The target is an archaeal tRNA(Phe) 7-((3-amino-3-carboxypropyl)-4-demethylwyosine(37)-N(4))-methyltransferase: MSFLNEKKQFLAKPDKSSAGETDKAILPLIKAINLLENYYTTSSCAGRIILIKEKGKKQKAAFLFRSHETVNFNKIKNALENTVKKTNETIYFKHEPAILHVSCSSIVKAQELVNVARECGWKKSGIIASKNKMIVELVSVEQLATPVAINSKIIITETYLKILVSEANNKLLLTRKKIKRLENLIKNK

The starting binder is a nanobody: QVQLQESGGGLVQPGGSLRLSCAASGSIEGIIGMGWYRQAPGKQREPVAISISRGRIDYAEPVKGRFTISRDNAQNKVYLQMNSLKPEDTAVYYCWLRERSEYDDSWGQGTQVTVSS

Computed backbone of the complex, before any changes:
């Protein structure tokens, strides 16, 4: 199957944004990339702030709180207090970066996109394995991860949690700026 | 972290052959791919050949049919057999490795390949 036919077939599938997984902040970038002949997006995340419990190797990731937008301190405090009583496992507070997977027609085109993304601050971007697709992973790099509760007890002070929320919000805003920078650069190509 | 050591570069006449070798050492977990890039004077570094861990191999169009990438997974080595060399192939050749856990690429120091009569 030719690359163009693969692209048409993939993009003809129903939009998964109705499942709540695609953030509006990354949609313009997705559209800009999909207009380029040699590329189509396969998965996306615009970055997020989460509370998540660490689990044994057989358990799935269990999100206790998830937001693709900035959060206020009281919302995070309440989410942590309501969830800490429900598990003995370690609870982490995280900001996760934007990640975008893009199918490319050749390794030259894949590297061209990686170079553009790195110019826009997506510094951990690179070519990755896929079964039968040339995929690039674009990563905006803003990360924060720290334990905040263990054995059903919050292990940090309220002041420290305020700092974590402020830092996560700042990283999310920077992530959004990097999404917009990449969108603008791609549209000017 | 991963260290990459290249060898096999040199001066060769047009139509000749060279074989590049790269050994990866250090803490190696979850190799996504290994391969070769090159950089000619005044140009940007470009991919030449990439071997992805699930057996996918991709070549840049100008080298298809002339260059062959291969791997020795037991020794964490990657090779580039370069046949029918042209002056346009003159460049510093870099070993490339991408590791799943690092979200970053690792590079060798480079080895010069010069194709000249």
């Amino acid at each position: 199957m030719s690359f163009l036919n693969e692209k048409k077939q993939f993009l003809a599938k129903p939009d998964k944004s109705s499942a709540g997984e695609t953030d509006k902040a990354i949609l313009p970038l997705i559209k800009a990339i999909n207009l380029l002949e040699n590329y189509y997006t396969t998965s996306s995340c615009a970055g997020r702030i989460i509370l998540i419990k660490e689990k044994g190797k057989k358990q799935k990731a269990a999100f206790l709180f998830r937001s693709h937008e900035t959060v206020n301190f009281n919302k995070i405090k309440n989410a942590l207090e309501n969830t800490v009583k429900k598990t003995n496992e370690t609870i982490y507070f995280k900001h996760e970066p934007a990640i975008l997977h893009v199918s490319c027609s050749s390794i030259v085109k894949a590297q061209e996109l990686v170079n553009v993304a790195r110019e826009c601050g997506w510094k951990k971007s690179g070519i990755i394995a896929s079964k039968n697709k040339m995929i690039v992973e674009l990563v905006s790099v803003e990360q924060l991860a720290t334990p905040v509760a263990i054995n059903s007890k919050i292990i940090i002070t309220e002041t420290y949690l305020k700092i974590l929320v402020s830092e996560a919000n700042n990283k999310l805003l920077l992530t959004r700026k990097k999404i917009k920078r990449l969108e603008n650069l791609i549209k000017n190509k | 972290q991963v260290q990459l050591q290249e060898s096999g570069g040199g001066l060769v006449q047009p139509g000749g052959s060279l074989r590049l070798s790269c050994a990866a050492s250090g803490s190696i977990e979850g190799i996504i791919g290994m391969g070769w890039y090159r950089q000619a004077p005044g140009k940007q570094r470009e991919p030449v050949a990439i071997s992805i861990s699930r057996g996918r191999i991709d070549y840049a169009e100008p080298v298809k049919g002339r260059f062959t990438i291969s791997r020795d997974n037991a020794q964490n080595k990657v090779y580039l057999q370069m046949n029918s060399l042209k002056p346009e192939d003159t460049a510093v050749y870099y070993c490339w490795l991408r590791e799943r856990s690092e979200y970053d690429d690792s590079w060798g120091q480079g080895t010069q390949v010069t194709v000249s009569s």

The site combines a target helix carrying Ile107, Gln111 and Arg118, a stretch of mostly loop from Lys124 to Met134, and strand residues including Glu137 and Val139. Numbering is sequential along each chain rather than by an antibody scheme. All structures and binding changes here are computed, not measured. Each mutant is compared with the template, the best design so far.

What does Asp105→Leu do in the binder's CDR3, where the aspartate only grazes target Arg118? Predicted affinity is far lower, and no reliable pose emerges. A greasy side chain probably suits this polar spot poorly, though so faint a contact hardly explains the size of the drop.

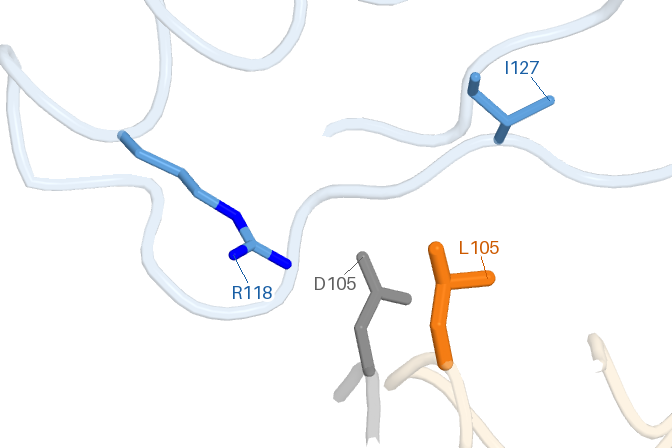
Asp105→Leu near Arg118 and Ile127, with the old side chain gray, the new one orange and target residues blue. Throughout, dashed lines are the polar contacts of just the one model drawn; the text counts only contacts that most of the models share.

How does Asp58→Trp + Arg98→Tyr fare? In CDR2, Asp58 rests against target Ile107 and Met134. In CDR3, Arg98 lies on target Gly126 and hydrogen-bonds to the Ile127 backbone, near the like-charged Arg118. The mutant ranks far lower, with no trustworthy pose. Either ring could be a poor fit, and the pair cannot show which.

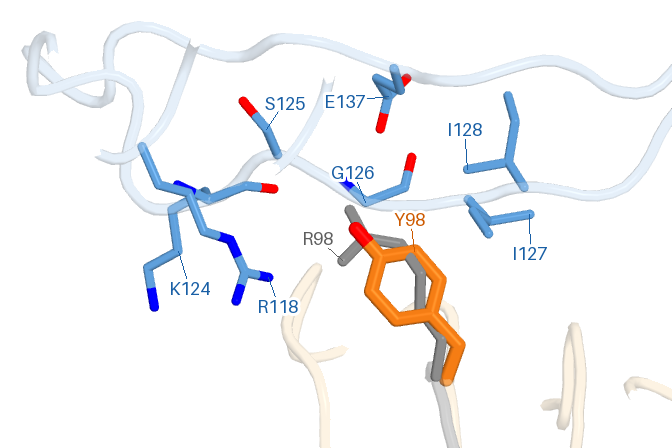
Arg98→Tyr laid onto the template's pose, with target Arg118, Lys124 to Ile128 and Glu137.

What about Glu102→Leu + Asp105→Asn in CDR3? Glu102 has no steady contact, and Asp105 brushes target Arg118. The pair is predicted to be neutral, and the template stays. The Leu102 backbone hydrogen-bonds to target Lys124, and Asn105 to the Ser125 backbone. Position 105 can apparently do without its charge here, perhaps because it remains polar.

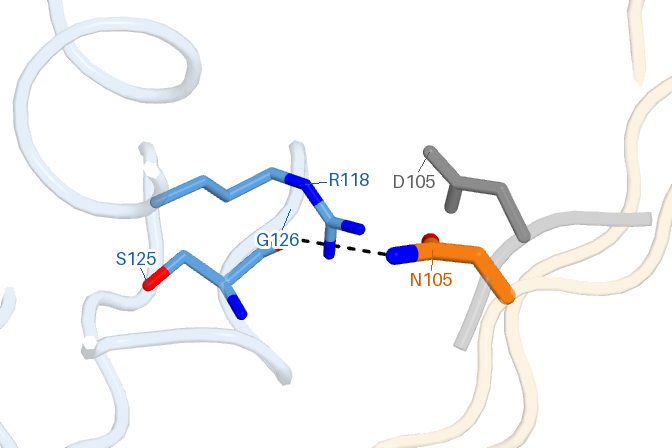
Asp105→Asn beside target Arg118, Ser125 and Gly126.

Consider Arg56→Lys + Arg98→Tyr. Arg56 in CDR2 hydrogen-bonds to the target's Asn132 backbone, while Arg98 contacts Gly126 and Ile127. What is the effect? The mutant underperforms severely in silico and cannot be placed with confidence. Tyr98 has now appeared in two large losses, which makes it the likelier cause, although it is never tested alone.

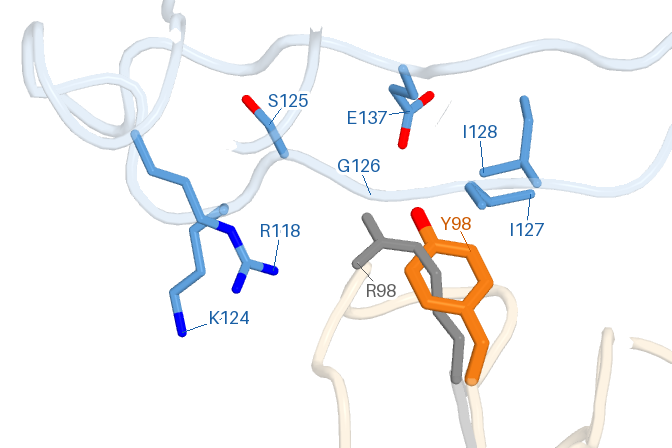
Arg98→Tyr on the template's pose, among target Arg118, Lys124 to Ile128 and Glu137.

What follows from Gly33→Ser, at a CDR1 position with no steady contact? Predicted affinity is higher, and this mutant becomes the template. Ser33 lightly touches target Ile127, Ile128 and Ala129, while framework Pro47 loses contact with target Val108. Serine may fill a small gap against the loop, or steady a backbone that glycine leaves flexible.

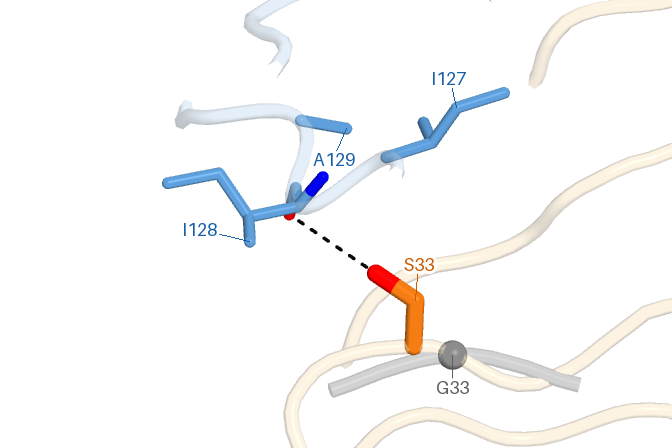
Gly33→Ser beside target Ile127, Ile128 and Ala129.

How does Arg56→Gln compare? In this template, the arginine bonds to the target's Asn132 backbone and lies against Lys133 and Met134. The mutant ranks lower. Gln56 hydrogen-bonds to the backbones of Asn132 and Lys133 and rests on Asn132, but no longer packs against Lys133 or Met134. Arginine's longer reach or its charge may be worth more than the added bond.

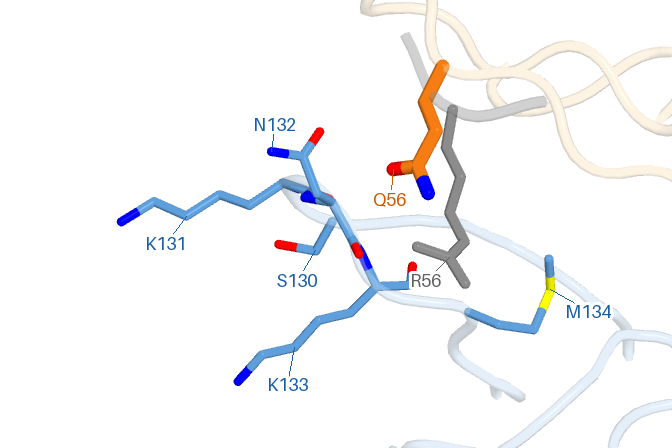
Arg56→Gln beside target Ser130 to Met134.

What happens with Trp96→Val + Tyr103→Trp in CDR3? Trp96 leans on target Ile127, and Tyr103 lies across Ile99, Lys124, Glu137 and Val139. The pair is predicted to be strongly deleterious, leaving no dependable pose. Valine may uncover a hydrophobic contact, tryptophan may crowd the tyrosine's seat, or both.

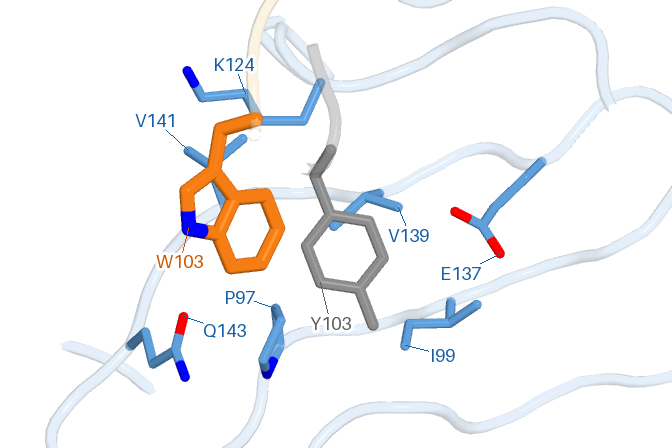
Tyr103→Trp with target Ile99, Lys124, Glu137 and Val139.

Neither Ile31 in CDR1 nor Ser101 in CDR3 touches the target steadily. What does Ile31→Lys + Ser101→Arg do? It outperforms the template in silico, and both substitutions are carried forward. Lys31 just grazes target Ala129, and Arg101 makes no lasting contact. Binder Arg100 now packs against target Ile128, while binder Ile32 stops doing so. The loops may have settled differently, but neither substitution can take the credit alone.

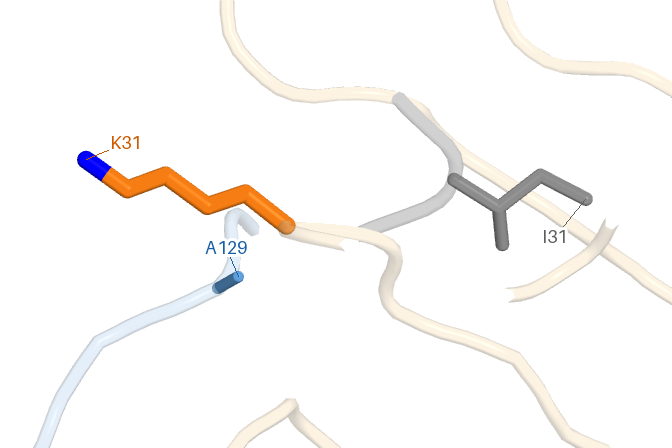
Ile31→Lys near target Ala129, with the old binder laid onto the new pose.

What is the effect of Arg98→Leu + Arg100→Gln? Arg98 now bonds to the target's Lys124 backbone and lies on Gly126, still near Arg118. Arg100 rests on Ile128 and bonds to the Ala129 backbone. Predicted affinity is much lower, and the pose becomes uncertain. Leucine's side chain cannot hydrogen-bond and glutamine is shorter than arginine, so the hold on the loop plausibly weakens at both positions.

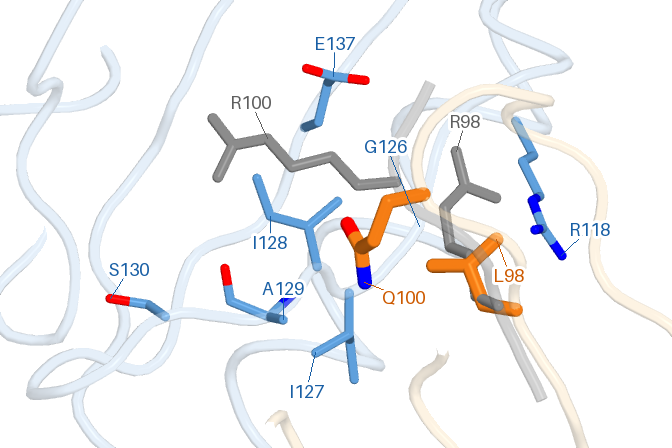
Arg98→Leu + Arg100→Gln with target Arg118, Gly126 to Ser130 and Glu137.

Ser33 hydrogen-bonds to the target's Ala129 backbone in this template. How does Ser33→Lys fare? It ranks far lower, without a credible pose. Since serine improves on glycine while lysine does so poorly, the space probably holds a small side chain but not a long, charged one.

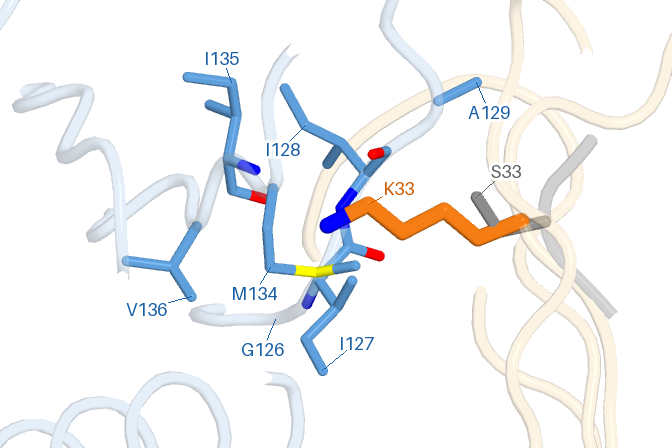
Ser33→Lys laid onto the template's pose, with target Gly126 to Ala129 and Met134 to Val136.

What about Met34→Ile + Arg54→Glu, at CDR1 and CDR2 positions that lack steady contacts? The pair is predicted to be beneficial and joins the template. Neither new residue touches the target consistently, although Ser33 now packs against target Ala129. Glutamate may be more comfortable than arginine near target Lys131, or isoleucine may brace CDR1, but the contacts do not settle it.

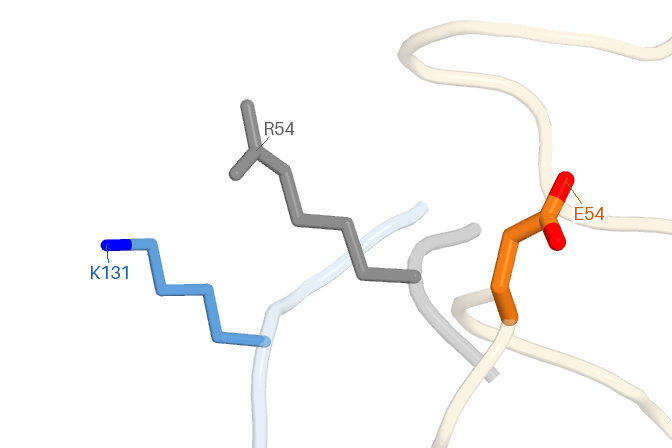
Arg54→Glu near target Lys131.

What does Arg98→Ser do? Here the arginine bonds to the target's Lys124 and Ser125 backbones, packs against Gly126 and Ile128, and forms a salt bridge with Glu137, with Arg118 still close. The mutant underperforms badly in silico, and no convincing pose is found. This single substitution isolates position 98: serine is probably too short to reach those partners, and any relief of repulsion from Arg118 does not compensate.

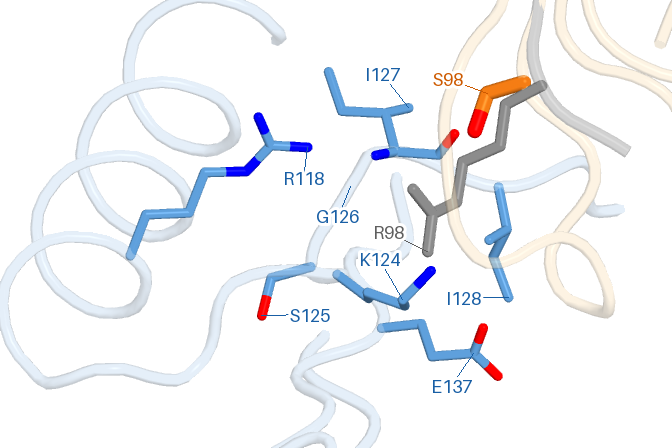
Arg98→Ser on the template's pose, with target Arg118, Lys124 to Ile128 and Glu137.

How does Arg98→Trp + Arg100→Leu compare, given that Arg98 spans the target loop and Glu137 while Arg100 rests on Ile128? Predicted affinity is far lower, with no secure placement. Tryptophan supplies bulk but no charge to pair with Glu137, which could be explanation enough. The share due to Leu100 is unknown.

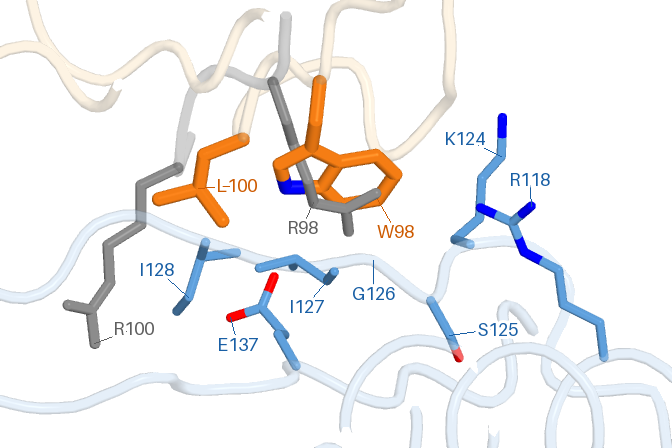
Arg98→Trp + Arg100→Leu with target Arg118, Lys124 to Ile128 and Glu137.

Take Arg98→Ser + Tyr103→Asn. Both original residues touch target Lys124 and Glu137, and the tyrosine also covers Val139. What is the result? The pair is predicted to be highly deleterious and yields no reliable pose. Ser98 alone already causes a large loss, so this mutant says little about Asn103.

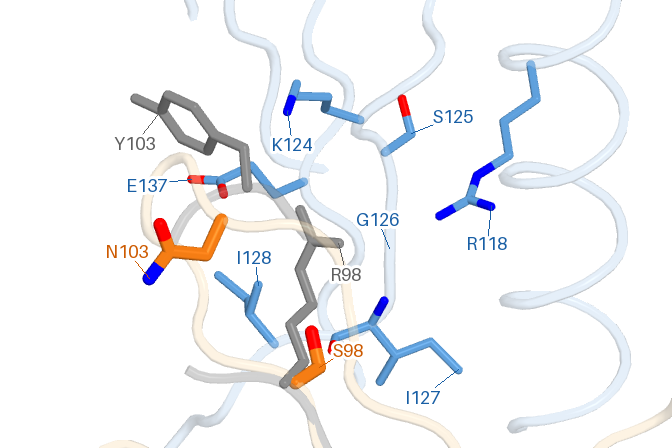
Arg98→Ser + Tyr103→Asn laid onto the template's pose, with target Arg118, Lys124 to Ile128 and Glu137.

What comes of Ile32→Arg + Ile52→Leu? Ile32 in CDR1 skims target Ala129. Ile52 in CDR2 packs against Ser130 and Met134 and shares a backbone-to-backbone hydrogen bond with Ser130. The mutant ranks lower. Arg32 finds no steady partner, and Leu52 rests on Ala129 instead, without the backbone bond. Leucine's different branching may shift CDR2, though Arg32 could also contribute.

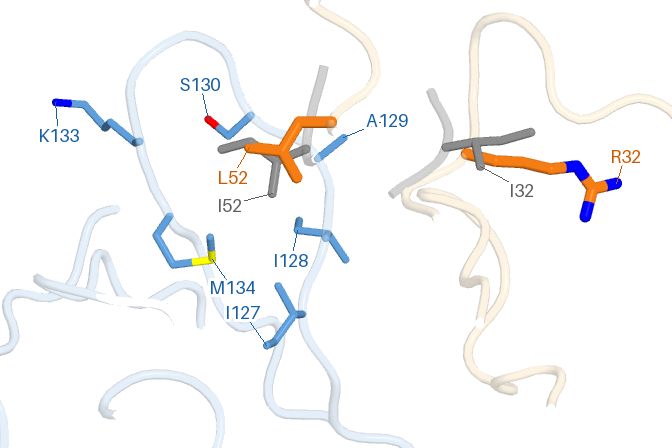
Ile32→Arg + Ile52→Leu with target Ile127 to Ser130, Lys133 and Met134.

How does Arg98→Val fare, replacing the residue that links the target's Lys124 and Ser125 backbones, Gly126, Ile128 and Glu137? Predicted affinity is much lower. Val98 keeps only the contact with Ile128. CDR2 rearranges too: Ile52 and Arg56 lose their bonds to target Ser130 and Asn132, while new contacts appear, including Glu54 against Lys131. The arginine therefore seems to help position the whole binder.

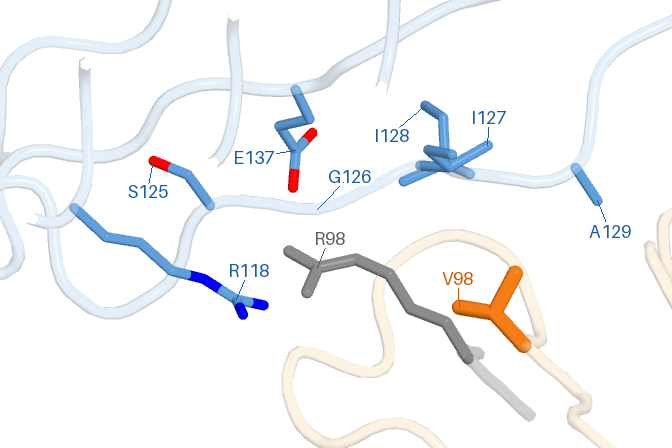
Arg98→Val with target Arg118, Ser125 to Ala129 and Glu137.

The best design carries Ile31→Lys + Gly33→Ser + Met34→Ile + Arg54→Glu + Ser101→Arg. It ranks far higher than the start, with a confidently predicted interface: QVQLQESGGGLVQPGGSLRLSCAASGSIEGKISIGWYRQAPGKQREPVAISISEGRIDYAEPVKGRFTISRDNAQNKVYLQMNSLKPEDTAVYYCWLRERREYDDSWGQGTQVTVSS

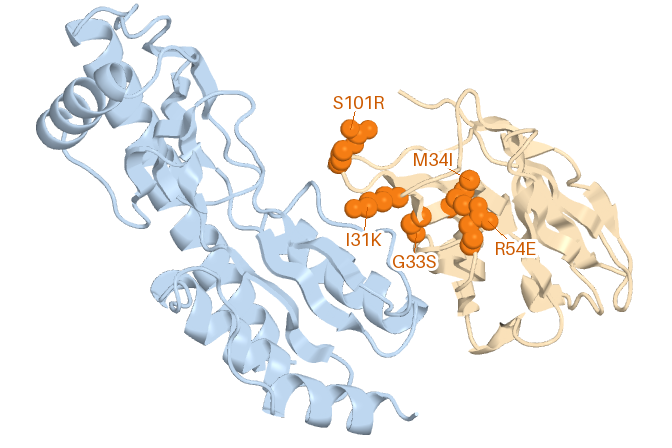
The final complex, with the target pale blue, the binder pale orange and side chains that differ from the start as orange spheres.

The predictions favor, above all, arginine at binder position 98, long and positive enough to bond to the target's loop backbone and pair with Glu137. Every mutant replacing it ranks far lower, despite the arginine's closeness to target Arg118. Position 33 favors a small serine against target Ile128 and Ala129, and position 56 favors arginine over glutamine at Asn132. Position 105 seems to need polarity, and in the final model Asp105 and Asp104 form salt bridges with target Arg118 and Lys124, respectively.

Binder Trp96, Tyr103, Ile52, Asp58 and Arg100 supply packing that looks worth keeping, though they are only changed in pairs. Tyr37, Pro47 and Ile50 meet the target helix and go untested. The predictions argue against replacing Arg98, putting lysine at 33 or putting leucine at 105. The predicted gains all come from positions that begin with no steady contact, while the established anchors stay in place.